A nanobody against an actinomycete AMP-binding enzyme

The surface covered by the starting nanobody lay at the C-terminal end of the target, an AMP-binding enzyme from Actinomycetes, or possibly one domain of it. It comprised the end of a helix, the short tail beyond it, a nearby strand and an acidic spot on another helix. The structures and binding changes described here were all computed, and none was measured.

Target: MYPAEVEKAILADPDILECAVIGVPDYRWGEVGRAVLVPRPGADVGPEKVLASLADRLARYKIPKSAVLAAEIPRNAAGKILKTRLREEYGMP

Starting nanobody: QVQLQESGGGLVQPGGSLRLSCAASGSTISSYNAGWYRQPPGKQREWVATIYRRGIINYADSVKGRFAISRDNAKNTVYLQMNDLKPEDTAVYYCNAYRGGRNSWGQGTQVTVSS

Structure prediction before any mutation:
């Protein structure tokens, strides 16, 4: 998994307000990446189109296997993304 | 703990429509992320659509524009409206409710799209 590199590439899209890449369980690969995307207000974000757009900038094996839309990304008081909470909220199969 | 019961499956011709229902009991479905999954014959279960507790909706590309997920909080029920059905939509459809790292699954309802 390459969360920081992938997150930076996703944030180049002007329709994305914030994002985080989390690891989720996968029966085939053990763990795969899932991009959690917060769209800017009014933006029509297609999660699979966002992943497809990464093909021009990232090697295929770095691209998350799935993406989901979220309303917010939780952070602690220091501003760090709370990925354990994201996995609890968006770790559904 | 929430319990889920799917209904509304059946046999339908290509191009037809069905509405699946997922009735929740034991808890309020609106406090969960709710979703539909399907298992085609001889294949692994795949994700179809999710309605998050805060109302955001996500669809798999293969069903976008044809299927619509919705939630009726007064009836404690999640729906999947399936339009323009194709043979490749044939599967057992499962309802899922997810909260706090835990999944609840229904028993499934068969959808068969065949001439």
């Amino acid at each position: 998994m390459y969360p920081a590199e992938v997150e930076k590439a996703i944030l180049a899209d002007p329709d994305i307000l914030e994002c985080a890449v989390i690891g989720v369980p996968d029966y085939r690969w053990g763990e795969v990446g899932r991009a959690v995307l917060v769209p800017r207000p009014g933006a029509d974000v297609g999660p699979e189109k966002v992943l497809a757009s990464l093909a021009d900038r990232l090697a295929r094996y770095k691209i998350p296997k799935s993406a989901v839309l979220a309303a917010e990304i939780p952070r602690n008081a220091a501003g760090k993304i709370l990925k354990t909470r994201l996995r609890e909220e968006y770790g559904m199969p | 703990q929430v319990q889920l019961q799917e209904s509304g499956g059946g046999l339908v011709q290509p191009g037809g429509s069905l509405r699946l229902s997922c009735a929740a009991s034991g808890s309020t479905i609106s406090s969960y992320n709710a979703g539909w999954y399907r298992q085609p014959p001889g294949k692994q279960r795949e994700w179809v659509a999710t309605i998050y507790r805060r109302g955001i909706i996500n669809y798999a590309d293969s069903v976008k524009g044809r299927f619509a997920i919705s939630r009726d909080n007064a009836k404690n029920t999640v729906y999947l409206q399936m339009n323009d059905l194709k043979p490749e939509d044939t599967a057992v459809y499962y309802c899922n409710a997810y909260r706090g790292g835990r999944n609840s699954w229904g028993q499934g309802t068969q959808v068969t799209v065949s001439s």

Numbering runs sequentially along each chain. At the outset, the binder's N33, Y52 and R53 met the target's helix end at E89 and Y90, while its I56 and N58 lay along the target's strand and adjoining loop, V68 to A71. The binder's Y37, T50, Y98, N103 and W105 surrounded the target's tail, G91 to P93. Each design was compared with the best one so far, called the template.

1. The predicted effect of R53I/G101V on binding was detrimental. R53, in CDR2, had formed a salt bridge with target E89, which isoleucine cannot make, while G101, in CDR3, had no consistent contact. The variant could not be placed reliably on the target. Loss of the charge pair or of glycine's flexibility may have mattered, and the template was kept.

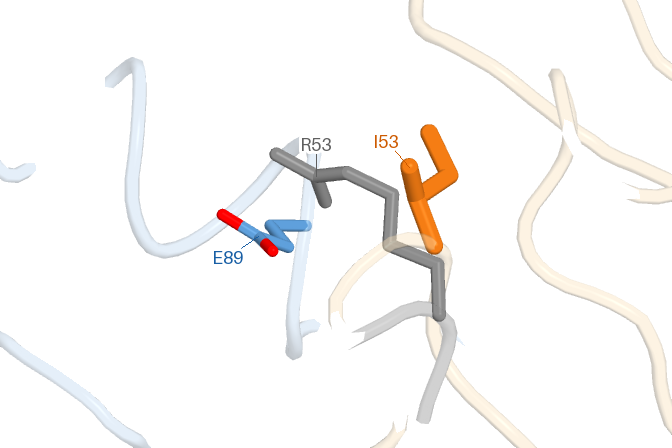
R53I beside target E89, with the old side chain in gray, the new one in orange and target residues in blue. These views use one predicted model apiece and draw its polar contacts as dashes; the text counts only contacts that most of the models share.

2. With Y52F/N103S, the binder was predicted to grip the target far more tightly than the template did. Y52 had rested against target Y90, and F52 reached target M92 as well, while the binder's T50 lost that contact. In CDR3, S103 only grazed target P93, against which N103 had lain. A ring without a hydroxyl plausibly suited the nonpolar surfaces of Y90 and M92, though neither change was tested alone. This design became the template.

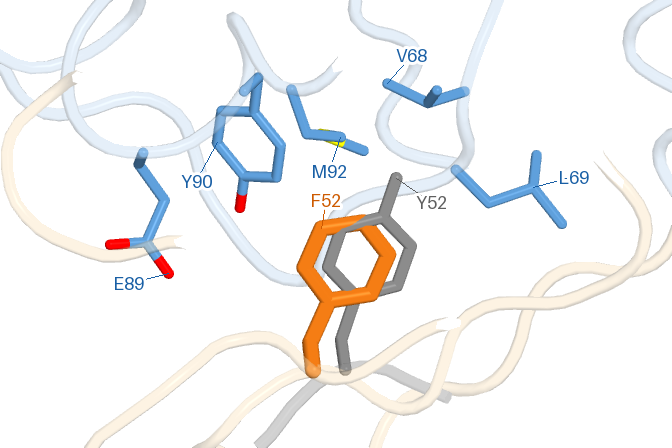
Y52F with target V68, L69, E89, Y90 and M92.

3. Y98W, placed in the template, appeared unfavorable to predicted binding. This CDR3 tyrosine had hydrogen-bonded to the backbone of target R87 and lain against E88, E89, G91 and M92. Tryptophan retained only the contact with M92, suggesting that its larger ring fitted poorly where the helix meets the tail. Tyrosine was retained.

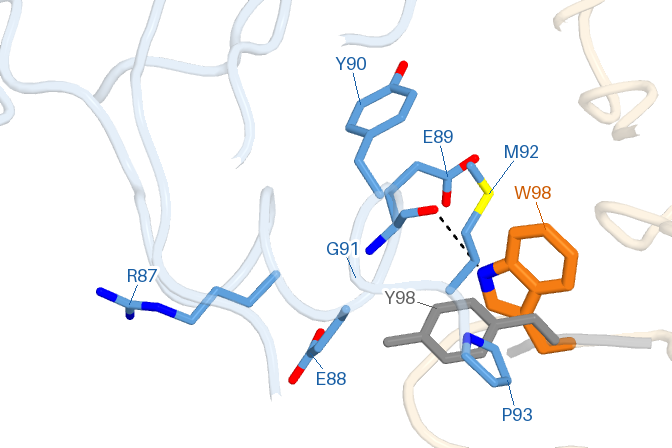
Y98W with target R87 to P93.

4. The modelled effect of Y98R/G101Y was strongly detrimental. Arginine replaced the ring beside the target's tail with a flexible, charged chain, and tyrosine added bulk where glycine had just brushed target E88. No dependable arrangement of the complex emerged, and either change could have been responsible. Both were discarded.

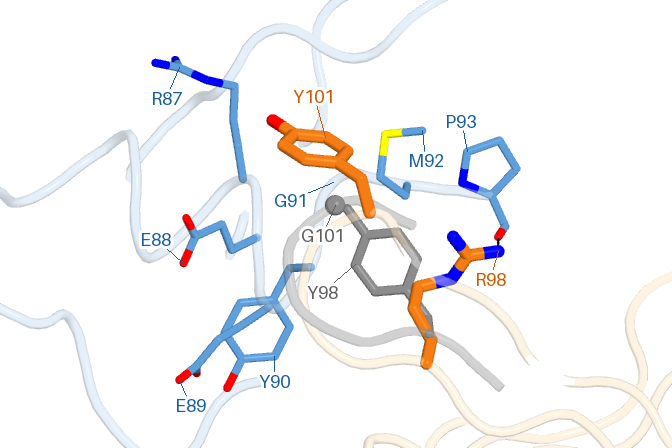
Y98R/G101Y with target R87 to P93.

5. Once R54V was made in CDR2, the binder was expected to hold the target more tightly. Arginine had skimmed target E72 and valine skimmed target Y90, so the local contacts explained little. Elsewhere, the binder's N33 gained a hydrogen bond to the backbone of target G91, its W47 met target M92 and its N96 met target P93. The binder's Y37 lost its hydrogen bond to P93, I56 left target L69, and R53 gave up its salt bridge, which was evidently dispensable here. The benefit may have come from this resettling of the interface. The design became the template.

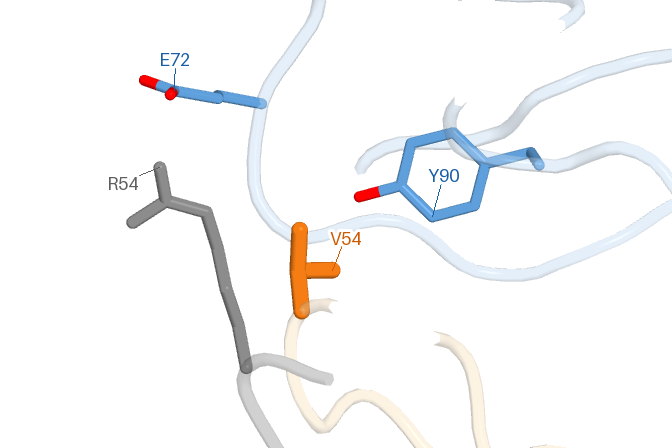
R54V with target E72 and Y90.

6. I56D/Y98F seemed favorable to predicted binding. I56 had touched only target A71, whereas D56 lay against target A70 and Y90 and hydrogen-bonded to both Y90 and the A71 backbone. The small carboxylate thus bridged the target's strand region and helix end. F98 kept tyrosine's contacts with target G91, M92 and P93, and the binder's V54 gained one with target E89. The new hydrogen bonds offered a likely explanation, but the changes were not separated. Both entered the template.

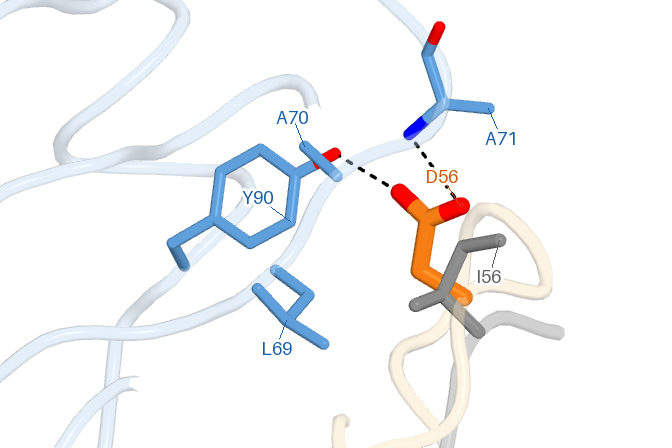
I56D with target L69, A70, A71 and Y90.

7. The computed effect of F52Y/N96W was severely detrimental. In the template, F52 nestled among target V68, Y90 and M92, and N96, in CDR3, lay against target P93. The variant had no trustworthy placement. Tyrosine had been accommodated in the starting design, so crowding by tryptophan was a reasonable suspect, although the hydroxyl may also have been costly. The template stood.

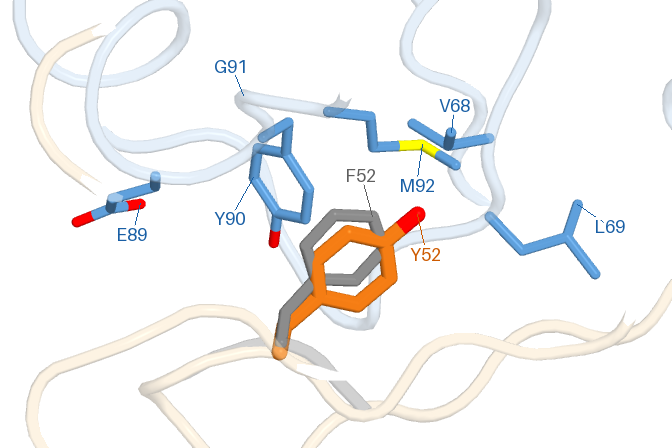
F52Y, laid onto the template's pose, with target V68, L69 and E89 to M92.

8. With N96Y/F98D, the binder was predicted to grip far more loosely, and its position on the target became uncertain. Both template residues had touched target P93, and F98 had also covered G91 and M92. Aspartate presumably made a poor partner for this largely nonpolar tail, and tyrosine may have been too large for position 96. Neither was kept.

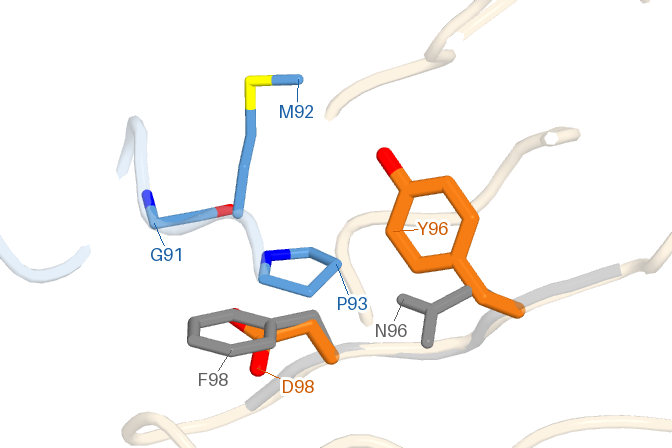
N96Y/F98D, laid onto the template's pose, with target G91, M92 and P93.

9. F52W/N58M appeared highly unfavorable to modelled binding, and no convincing complex was obtained. N58, in CDR2, had lain along target V68 and L69 and hydrogen-bonded to the L69 backbone, a bond that methionine's side chain could not be expected to reproduce. Tryptophan may also have overfilled the space among target V68, Y90 and M92. The template was unchanged.

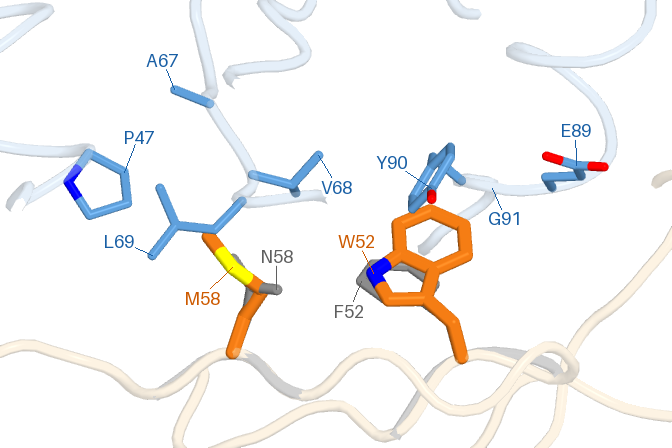
F52W/N58M, laid onto the template's pose, with target P47, A67 to L69 and E89 to G91.

10. The predicted effect of N96F/S103Y was strongly detrimental. F96 lost asparagine's contact with target P93, and Y103 only brushed target M92 and P93. The binder shifted, its W47 moving from M92 to P93 and its T50 bonding to the P93 backbone, while its N33 lost the hydrogen bond to target G91. The added rings seemed to displace the tail from its seat, and both were dropped.

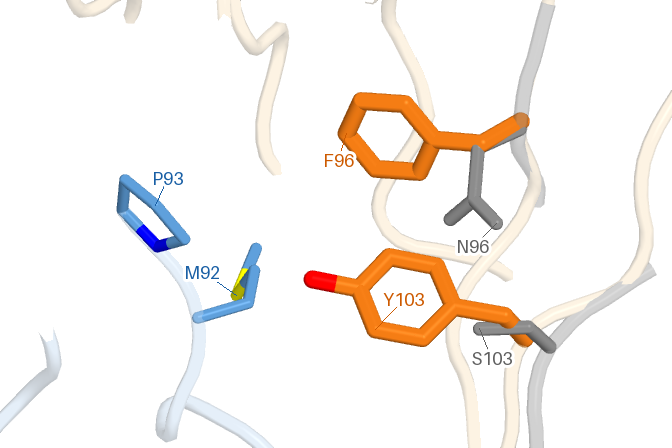
N96F/S103Y with target M92 and P93, the old binder laid onto the new pose.

11. Once F52L was made, the expected grip was far weaker, and the binder could no longer be positioned with confidence. This lone change was informative because leucine is also hydrophobic. Spanning target V68, Y90 and M92 apparently called for the reach and flat face of a ring. Phenylalanine stayed.

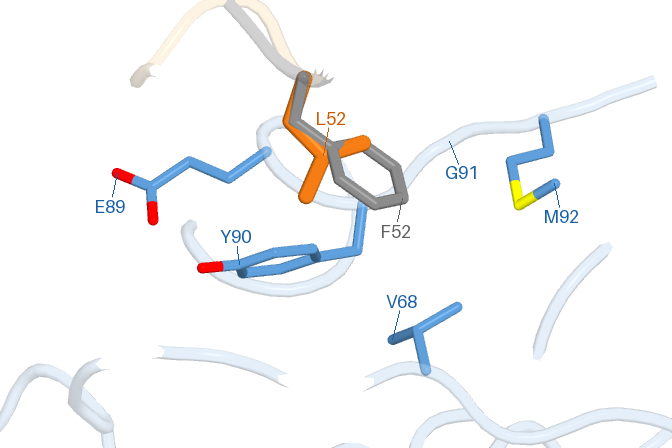
F52L, laid onto the template's pose, with target V68 and E89 to M92.

12. N33P/F98Y proved very unfavorable to computed binding. N33, in CDR1, had hydrogen-bonded to the backbone of target E89 and G91, whereas proline, which has no donor, merely rested against E89 and M92. Y98 bonded to the G91 backbone but left target P93, and the binder's D56 no longer lay against target Y90. Since tyrosine had served in earlier templates, proline was the likelier cause. Neither change was adopted.

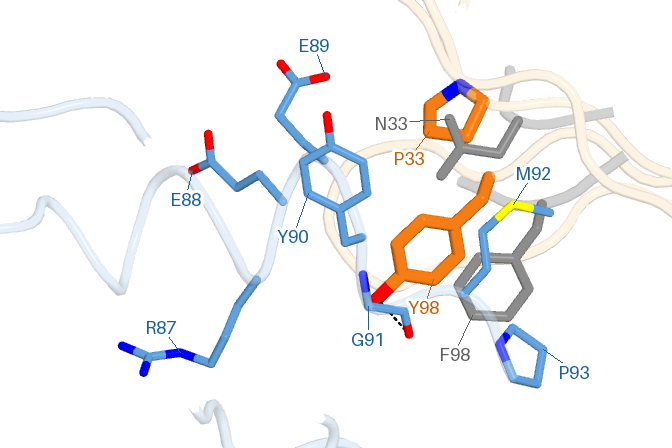
N33P/F98Y with target R87 to P93.

13. The modelled effect of N33R/F52S was markedly detrimental. R33 hydrogen-bonded to the backbone of target R87, E88 and G91, and the binder's K64 gained a salt bridge with target E48. However, S52 only grazed target E89, abandoning phenylalanine's contacts, and the binder's F98 came away from target G91 and M92. New polar bonds apparently could not make up for the lost nonpolar packing, and the template was retained.

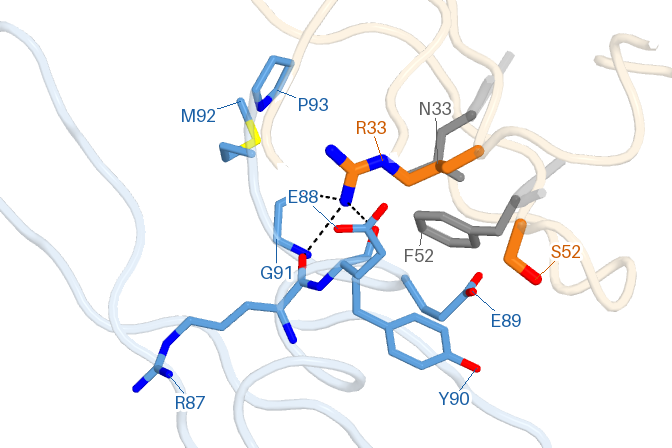
N33R/F52S with target R87 to P93.

14. With N33L, the binder was predicted to hold far more loosely, and no reliable placement was found. Leucine is close to asparagine in size, but its side chain cannot hydrogen-bond to the backbone of target E89 and G91. Made alone, the change suggested that the exposed backbone at this helix end needed a polar partner. Asparagine was kept.

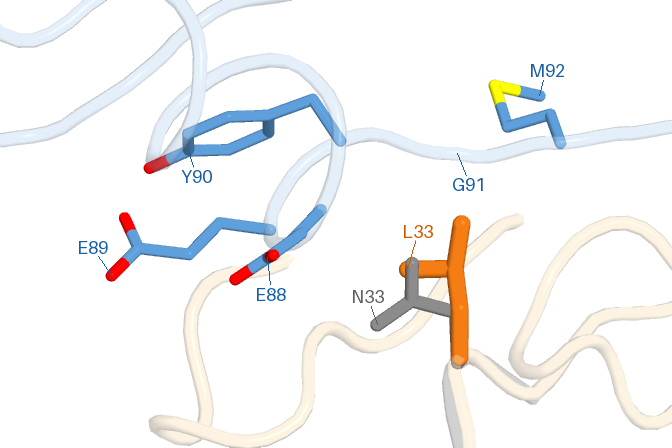
N33L, laid onto the template's pose, with target E88 to M92.

15. D56T/S103T seemed highly unfavorable to predicted binding. T56 only skimmed target L69, A70 and A71, without aspartate's hydrogen bonds to A71 and Y90. T103, like serine, hardly met target P93. The binder's Y37 regained its bond to the P93 backbone, but its N33 lost the bond to target G91. The broken bridge at position 56 was the more probable cause, and the template stood.

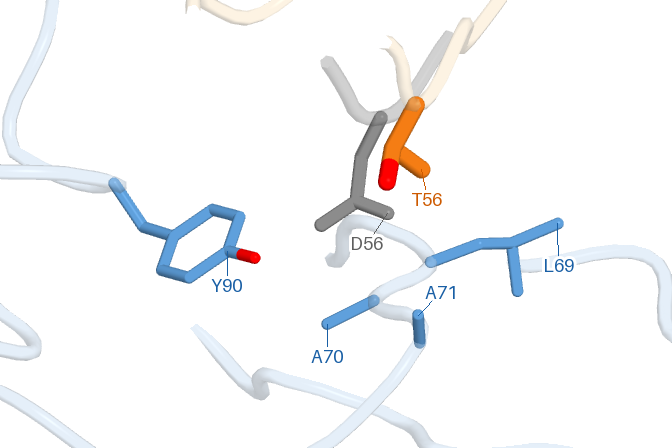
D56T with target L69, A70, A71 and Y90.

16. The computed effect of N33H/F98P was severely detrimental, leaving the binder's placement unresolved. Histidine might not reproduce asparagine's bonds to the backbone of target E89 and G91. Proline removed the aromatic cover from target G91 to P93 and may have distorted CDR3. Both were set aside.

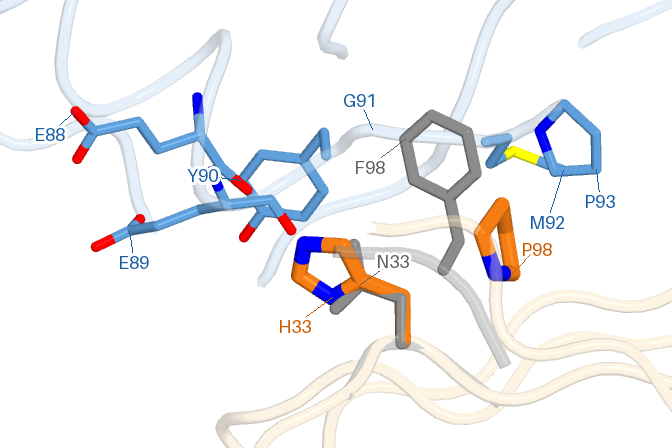
N33H/F98P, laid onto the template's pose, with target E88 to P93.

17. Once R53G/D56N was made, the expected grip was much looser, and no credible complex emerged. R53 had by then only brushed target E89, but glycine could have made CDR2 more mobile. Asparagine kept aspartate's shape while exchanging an acceptor for a donor, perhaps upsetting the bonds to target A71 and Y90. The template was again retained.

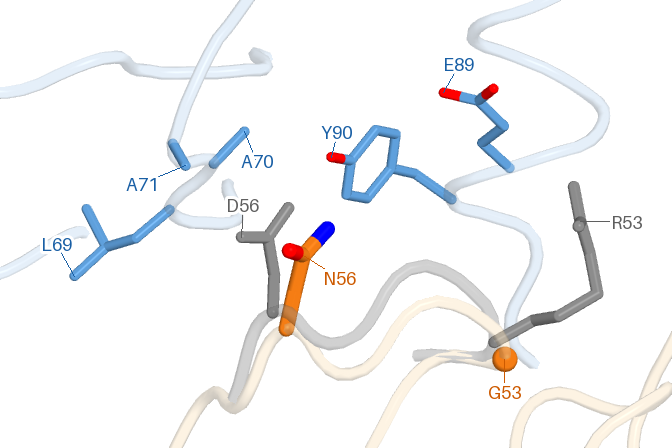
R53G/D56N, laid onto the template's pose, with target L69 to A71, E89 and Y90.

The best design overall was design 6, carrying Y52F/R54V/I56D/Y98F/N103S. Its interface was modelled with confidence, and its predicted binding was far better than that of the starting nanobody.

Final nanobody: QVQLQESGGGLVQPGGSLRLSCAASGSTISSYNAGWYRQPPGKQREWVATIFRVGDINYADSVKGRFAISRDNAKNTVYLQMNDLKPEDTAVYYCNAFRGGRSSWGQGTQVTVSS

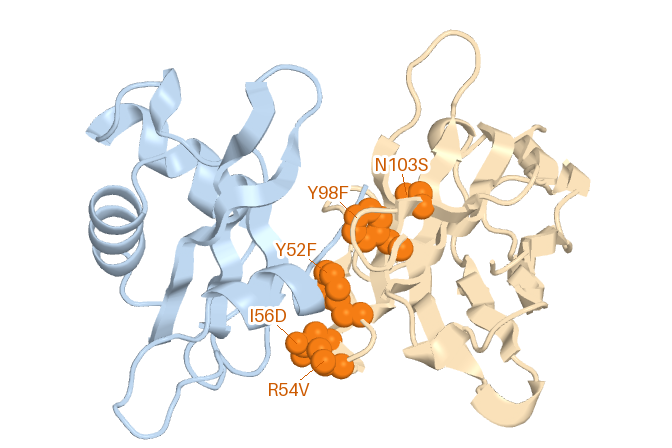
The final complex, with the target in pale blue, the binder in pale orange and the side chains that differ from the start as orange spheres.

The predictions favored a binder that combined aromatic packing with compact polar side chains bonded to the target's backbone. The binder's F52 spanned target V68, Y90 and M92, while its F98 covered the tail, supported by framework residues Y37, W47 and W105. Among the binder's polar residues, N33 bonded to target E89 and G91, D56 to target A71 and Y90, and N58 to target L69. Valine was preferred to arginine at binder position 54, beside the helix end.

The clearest things to avoid, each tested alone, were leucine at binder position 33 or 52 and tryptophan at 98. Paired changes also argued, less directly, against aromatic bulk at 96, a charge or proline at 98, and replacing D56, N58, R53 or G101. On this surface, the predictions rewarded a close fit around the target's helix end and tail more than added size or extra salt bridges.